# Side-chain changes in a minibinder for an acyl carrier protein

The target was an acyl carrier protein from Streptomyces.

Target sequence: MKAPVPDIQDLTKLCGDVIGVAPPTADANFIEIGGDSLMALRIATLIEERWGIAVEASDILFAESFAEVHAEIAALPLSKG

Starting minibinder: PHELVRRAAEVPKLPTSKDRAELMKEVAEEIKNRSTNPEVIDIASQLIKVLEDAIAPPDGSPKKMLFHLLVLRDLLFLFMN

Predicted complex (target, then binder):
């Protein structure tokens, strides 16, 4: 069985790298740690580049926590495969 | 620059998601054409591409519309400063 999606550590490291902070915890809120709309757009682009997953940047910006973003990615209806 | 802000403020008042995305795209294109800052040009280009995907076919998602407006607002701020 493959893991074709980022795990929570992959996601939080990527988001921390883009914002310029240490990797946040899964329950952290993207905006509260300094995330903004431009960063959300860039993160969505990077996720697509690295994993081939078309995540909505708005889902990143407006999520209550990174755990929610991860759950939305994992629940995407037609993962390739 | 104040005229672009006023045009952007009209976006939420437009009746359809297509009209809103088209006006946001017009503002982003004007920013791209007038800026000499490569960061502003790059962000404007990314926003234009995302908005083109939301025009054909029209995407009426309120969450995505809010996200695009926030990106446009932050882009305008960067362009003007």
């Amino acid at each position: 069985m493959k893991a074709p999606v980022p795990d929570i550590q992959d996601l939080t490291k990527l988001c921390g790298d883009v914002i310029g902070v240490a990797p946040p915890t899964a329950d952290a809120n993207f905006i509260e740690i300094g995330g903004d709309s431009l960063m959300a757009l860039r993160i969505a682009t990077l996720i697509e580049e690295r994993w081939g997953i078309a995540v909505e940047a708005s889902d990143i910006l407006f999520a209550e926590s990174f755990a929610e973003v991860h759950a939305e990615i994992a629940a995407l209806p037609l993962s390739k495969g | 620059p104040h005229e672009l802000v006023r045009r952007a403020a009209e976006v939420p008042k437009l009746p359809t998601s297509k009209d809103r995305a088209e006006l946001m795209k017009e503002v982003a294109e004007e920013i791209k054409n007038r800026s000499t800052n490569p960061e502003v040009i790059d962000i404007a280009s990314q926003l234009i591409k995302v908005l083109e995907d939301a025009i054909a076919p029209p995407d009426g998602s309120p969450k995505k519309m809010l996200f695009h407006l926030l990106v446009l607002r932050d882009l305008l701020f960067l362009f003007m400063n």

Every structure and binding outcome described here came from a calculation, and none was measured.

## Gln46Met

Our first design changed Gln46, on the binder's third helix, to methionine, and predicted affinity increased. Glutamine had rested against target Leu41, while methionine also reached target Arg42 and Thr45, so a flexible, nonpolar chain probably covered this patch better. Nearby, binder Asp42 gained a salt bridge to target Arg42, and binder Asp74 was no longer close to the like charge of target Asp36. This design became the template, the running best on which further changes were made.

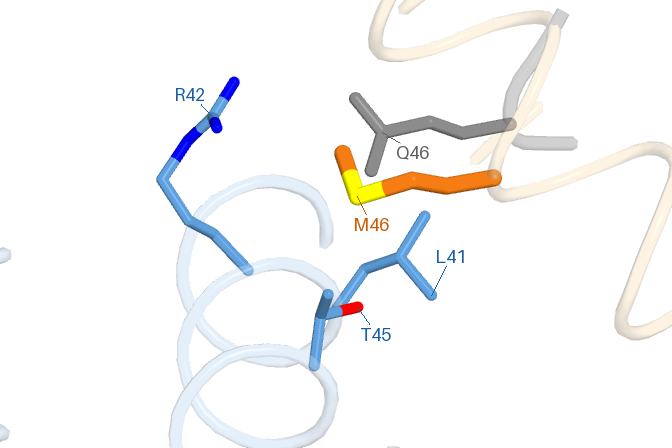
Gln46Met, with the old side chain in gray, the new one in orange, and target Leu41, Arg42 and Thr45 in blue. Dashes in these pictures mark polar contacts in a single prediction; a bond that most other predictions lack is treated as absent in the text.

## Lys63Tyr

On the binder's fourth helix, Lys63Tyr was strongly disfavored by the calculation. Lysine had lain against target Ser58, Asp59 and Phe62, forming a salt bridge with the aspartate. Tyrosine could not supply that charge, which may have mattered, but the complex was too uncertain to tell us where the ring went.

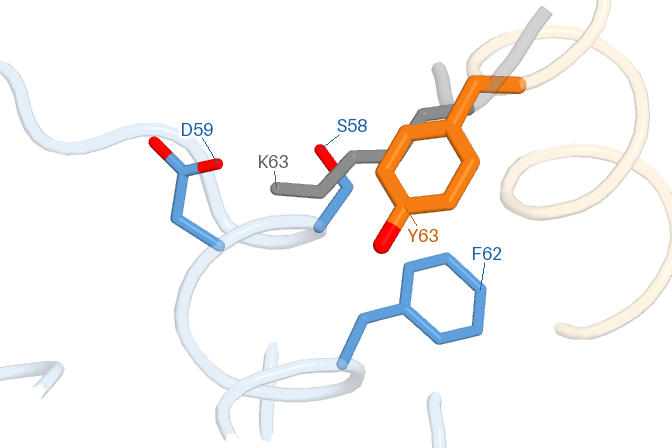
Lys63Tyr beside target Ser58, Asp59 and Phe62.

## Ala54Phe

Ala54Phe, on the third helix, left predicted affinity about where it was. Even with the added bulk, phenylalanine found no more lasting contact with the target than alanine had, and the template kept alanine.

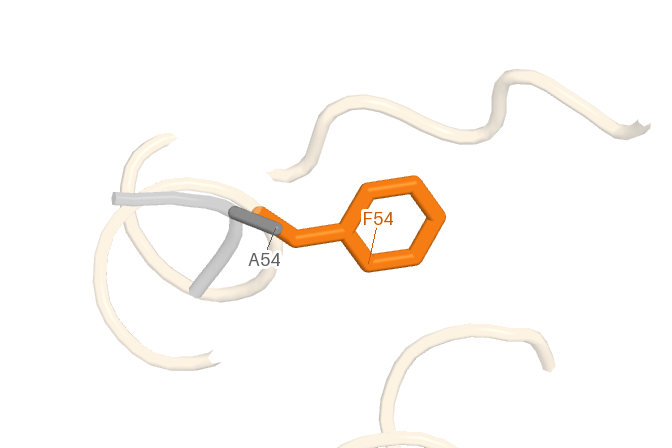
Ala54Phe, with no target residue near enough to draw.

## Ile43Leu

Exchanging isomers on the third helix, Ile43Leu, gave a better predicted binder. Both side chains leaned on target Leu38, so the contacts alone did not explain the gain. Leucine branches farther from the backbone and generally suits a helix better, which may have helped. The change joined Met46 in the template.

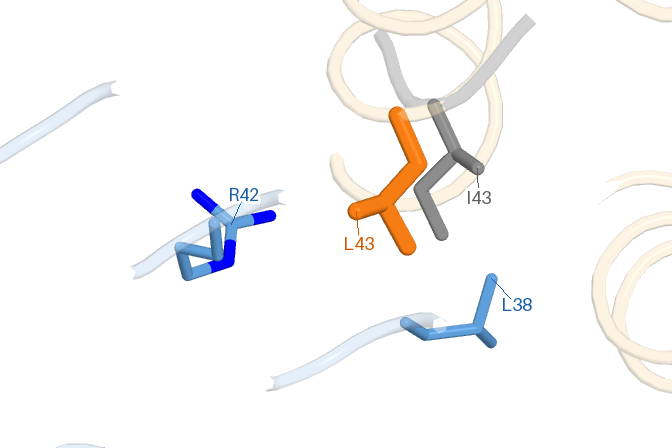
Ile43Leu with target Leu38 and Arg42.

## Phe67Gln

With Phe67Gln, on the fourth helix, predicted affinity decreased sharply. The ring had nestled among target Ser37, Ala40, Leu41, Ala57, Ser58 and Leu61. With glutamine, the binder sat differently, and this position met only target Phe62. We can infer that the ring anchored the original arrangement in a way a smaller, polar amide could not.

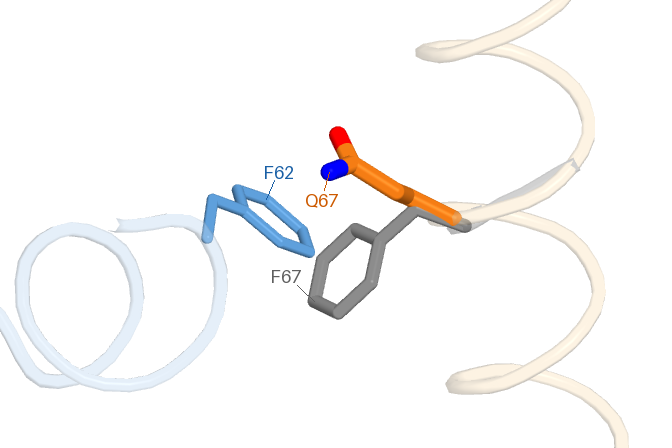
Phe67Gln near target Phe62, with the old binder overlaid on the new pose.

## Met46Tyr

Back on the third helix, Met46Tyr produced a far poorer predicted binder. Tyrosine kept target Leu41 but gave up methionine's contacts with target Arg42 and Thr45. Binder Asp42 lost its salt bridge, binder Lys64 stopped resting on target Glu56, and binder Asp74 again approached target Asp36. A new backbone hydrogen bond from binder Val71 to target Ser37 apparently could not compensate. Perhaps the rigid ring could not follow the surface as methionine had.

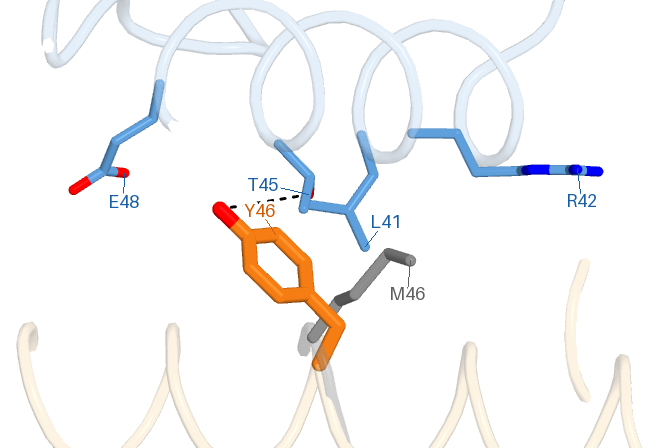
Met46Tyr among target Leu41, Arg42, Thr45 and Glu48.

## Arg20Lys

The calculation was essentially indifferent to Arg20Lys. This change preserved a positive charge on the binder's second helix, where neither residue steadily engaged the target. Arginine stayed.

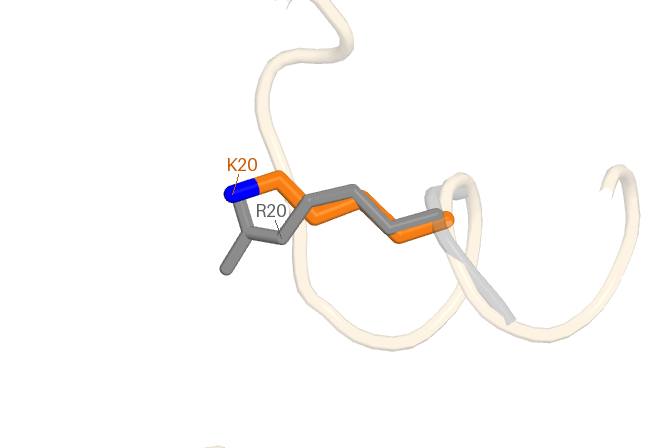
Arg20Lys, too far from the target for any of its residues to appear.

## Asn33Lys

Asn33Lys, also on the second helix, was predicted to be harmless but no real help. This time a charge was added, yet lysine, like asparagine, had no consistent partner on the target. The change was not carried forward.

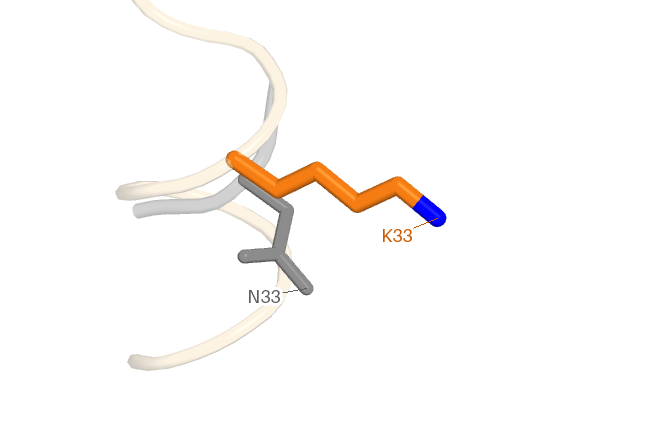
Asn33Lys, without any target residue in drawing range.

## Leu43Met

Leu43Met was disfavored by the calculation. Methionine retained leucine's contact with target Leu38 and added target Leu41, so notice that touching more of the target did not ensure a better result. One possible cost was holding a more flexible chain in place. The template kept leucine.

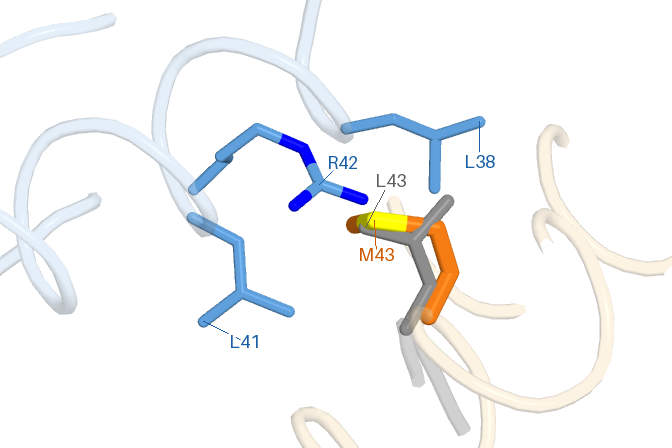
Leu43Met alongside target Leu38, Leu41 and Arg42.

## Leu47Phe

One turn along the third helix, Leu47Phe was predicted to be helpful. Both residues only grazed target Leu41, and binder Phe67 lost its contact with target Ala40, so the contacts offered no clear reason. The larger ring may have adjusted the binder's own packing. Phe47 entered the template alongside Leu43 and Met46.

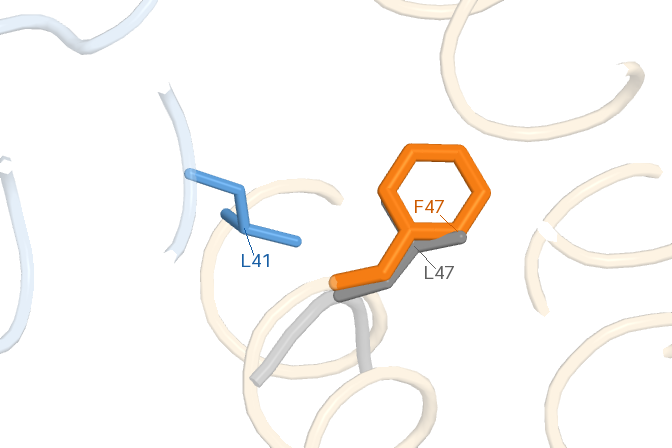
Leu47Phe next to target Leu41.

## Phe77Asn

Predicted affinity hardly moved with Phe77Asn. Although this position belonged to the fourth helix, which supplied much of the interface, neither the ring nor the amide held a contact with the target. The template was unchanged.

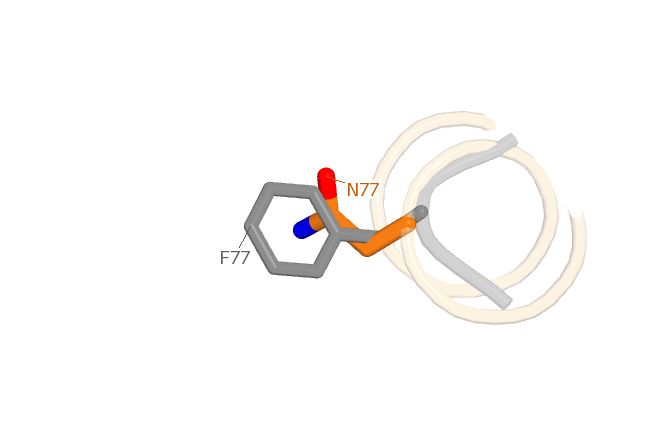
Phe77Asn, with no target residue close enough to show.

## Leu78Phe

Next door, Leu78Phe gave neither a better nor a poorer predicted binder. Leucine and phenylalanine both lay against target Leu38, suggesting that either hydrophobic shape could serve here. Leucine was retained.

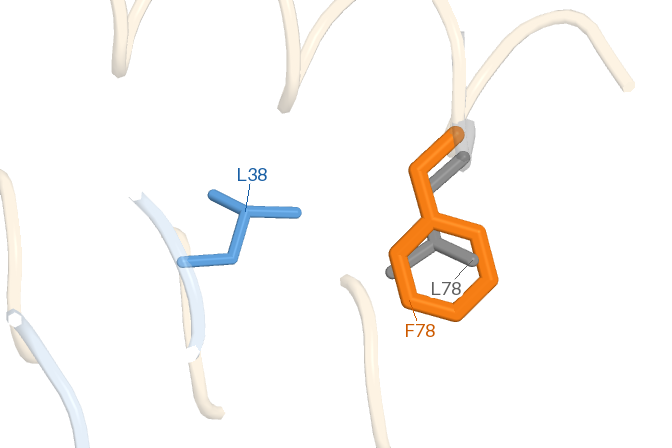
Leu78Phe beside target Leu38.

## Lys63Ser

Shortening binder Lys63 to serine decreased predicted affinity. Serine still touched target Phe62, but the contact with target Ser58 and the salt bridge to target Asp59 were gone. Together with the tyrosine design, this suggested that lysine's combination of reach and positive charge was what suited the site.

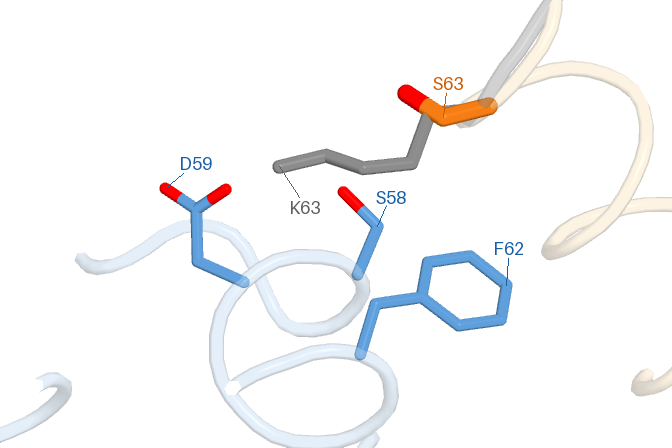
Lys63Ser with target Ser58, Asp59 and Phe62.

## Leu70Ser

Leu70Ser, in the middle of the fourth helix, was predicted to be harmful. Leucine had pressed against target Phe62 and made a backbone hydrogen bond to target Ser37. Serine merely brushed Ser37, and binder Leu66 lost its hold on Phe62 too. A small polar group probably left that aromatic ring poorly covered.

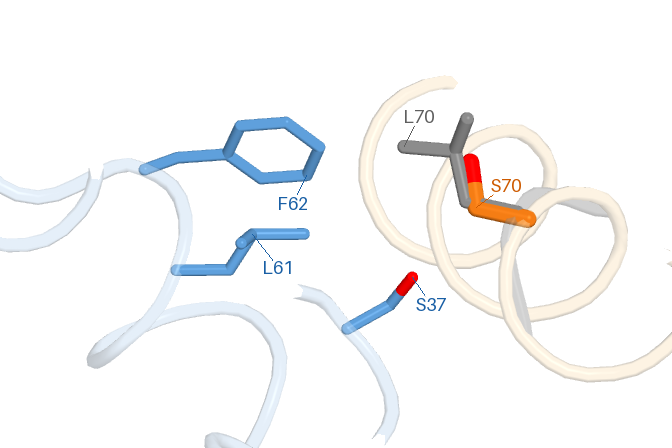
Leu70Ser near target Ser37, Leu61 and Phe62.

## Leu66Phe

The calculation rated Leu66Phe about level with the template. From the fourth helix, either side chain met target Phe62, and pairing aromatic rings seemed to offer nothing beyond leucine's nonpolar contact. The change was not kept.

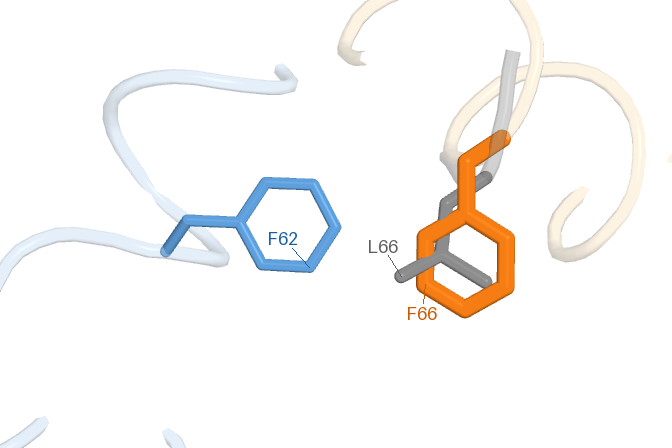
Leu66Phe alongside target Phe62.

## Asp74Glu

Lengthening an acid on the fourth helix, Asp74Glu, made a poorer predicted binder. Aspartate had hydrogen bonded to target Ser37, despite lying near the negative charge of target Asp36. Glutamate escaped that repulsion and still touched target Leu38, but the hydrogen bond disappeared, as did the backbone bond from binder Leu70 to Ser37. The shorter side chain's geometry seemed to matter more than relief from the like charge.

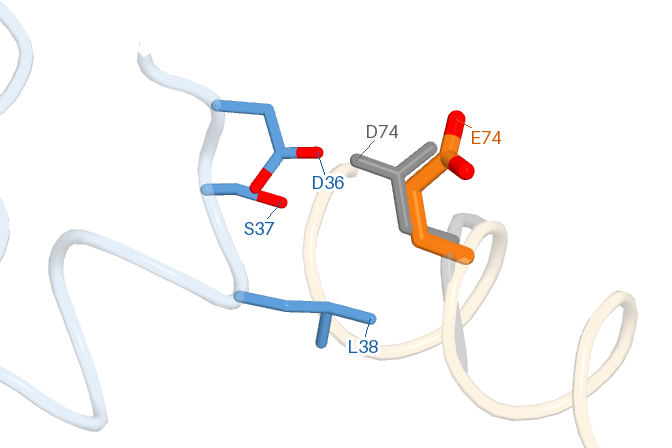
Asp74Glu with target Asp36, Ser37 and Leu38.

## Phe67Tyr

When Phe67Tyr added a hydroxyl to the binder's ring, predicted affinity decreased. Tyrosine preserved the contacts with target Ser37, Ala57, Ser58, Leu61 and Phe62, and even hydrogen bonded to the backbone of target Ser37 and Leu41. Those contacts did not account for the decline. Burying a polar group may have cost more than the bonds repaid, a reading that also fitted the glutamine design.

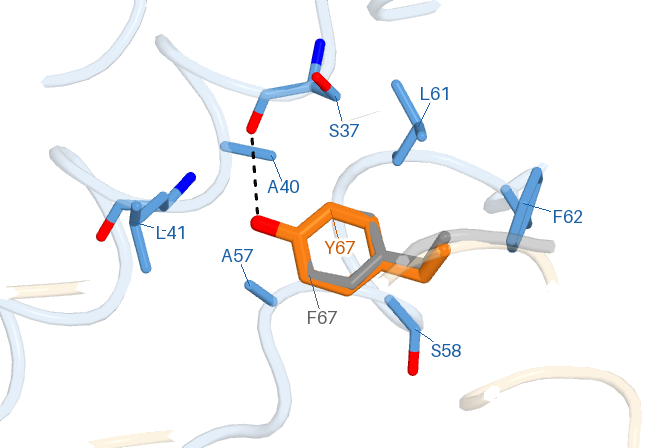
Phe67Tyr amid target Ser37, Ala40, Leu41, Ala57, Ser58, Leu61 and Phe62.

## Leu43Trp

Leu43Trp was predicted to be very harmful. In this template leucine touched target Leu38 and Arg42, and tryptophan extended to target Met39 as well. Binder Phe47 and Val50 settled onto target Leu41, and binder Phe67 regained target Ala40, while binder Lys64 lost its packing against target Glu56. So large a drop was not evident from the contacts. As with methionine, a longer side chain may have fitted less comfortably than compact leucine.

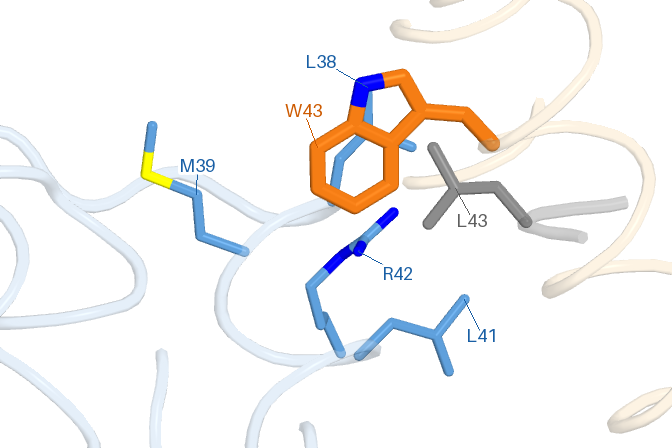
Leu43Trp among target Leu38, Met39, Leu41 and Arg42.

## Ile43Leu, Gln46Met and Leu47Phe together

The best design carried these three changes, all on the third helix. It was a far better predicted binder than the starting design, and its interface was modelled with confidence.

Final sequence: PHELVRRAAEVPKLPTSKDRAELMKEVAEEIKNRSTNPEVIDLASMFIKVLEDAIAPPDGSPKKMLFHLLVLRDLLFLFMN

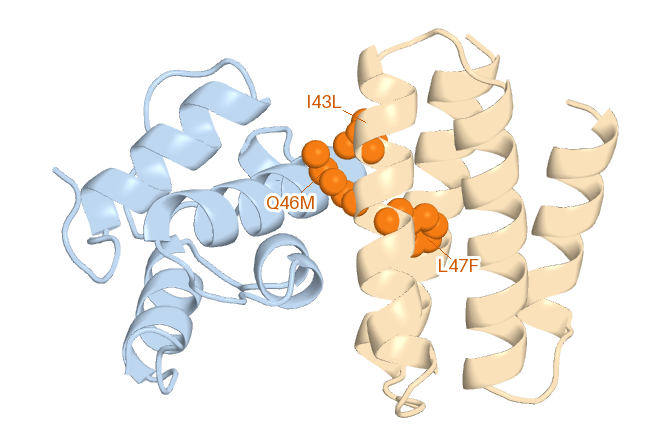
The whole final complex, with the target in pale blue, the binder in pale orange, and side chains that differ from the start as orange spheres.

So what did this target want from a binder? On the third helix, the predictions favored nonpolar side chains of particular shapes: compact Leu43 against target Leu38 and Arg42, flexible Met46 across target Leu41, Arg42 and Thr45, and Phe47, whose benefit remained unexplained. Binder Asp42 added a salt bridge to target Arg42, though it was never varied.

On the fourth helix, they favored an unsubstituted ring at binder Phe67 and a hydrophobic Leu70 against target Phe62, with either leucine or phenylalanine at binder positions 66 and 78. Around that core, they preferred long, positive Lys63 opposite target Asp59 and short Asp74 bonded to target Ser37. Binder Lys64 and Val71 also met the target but went untested.

The changes to avoid, by these predictions, were polar replacements at binder positions 67 and 70, methionine or tryptophan at 43, tyrosine at 46, loss of the lysine at 63, and a longer acid at 74.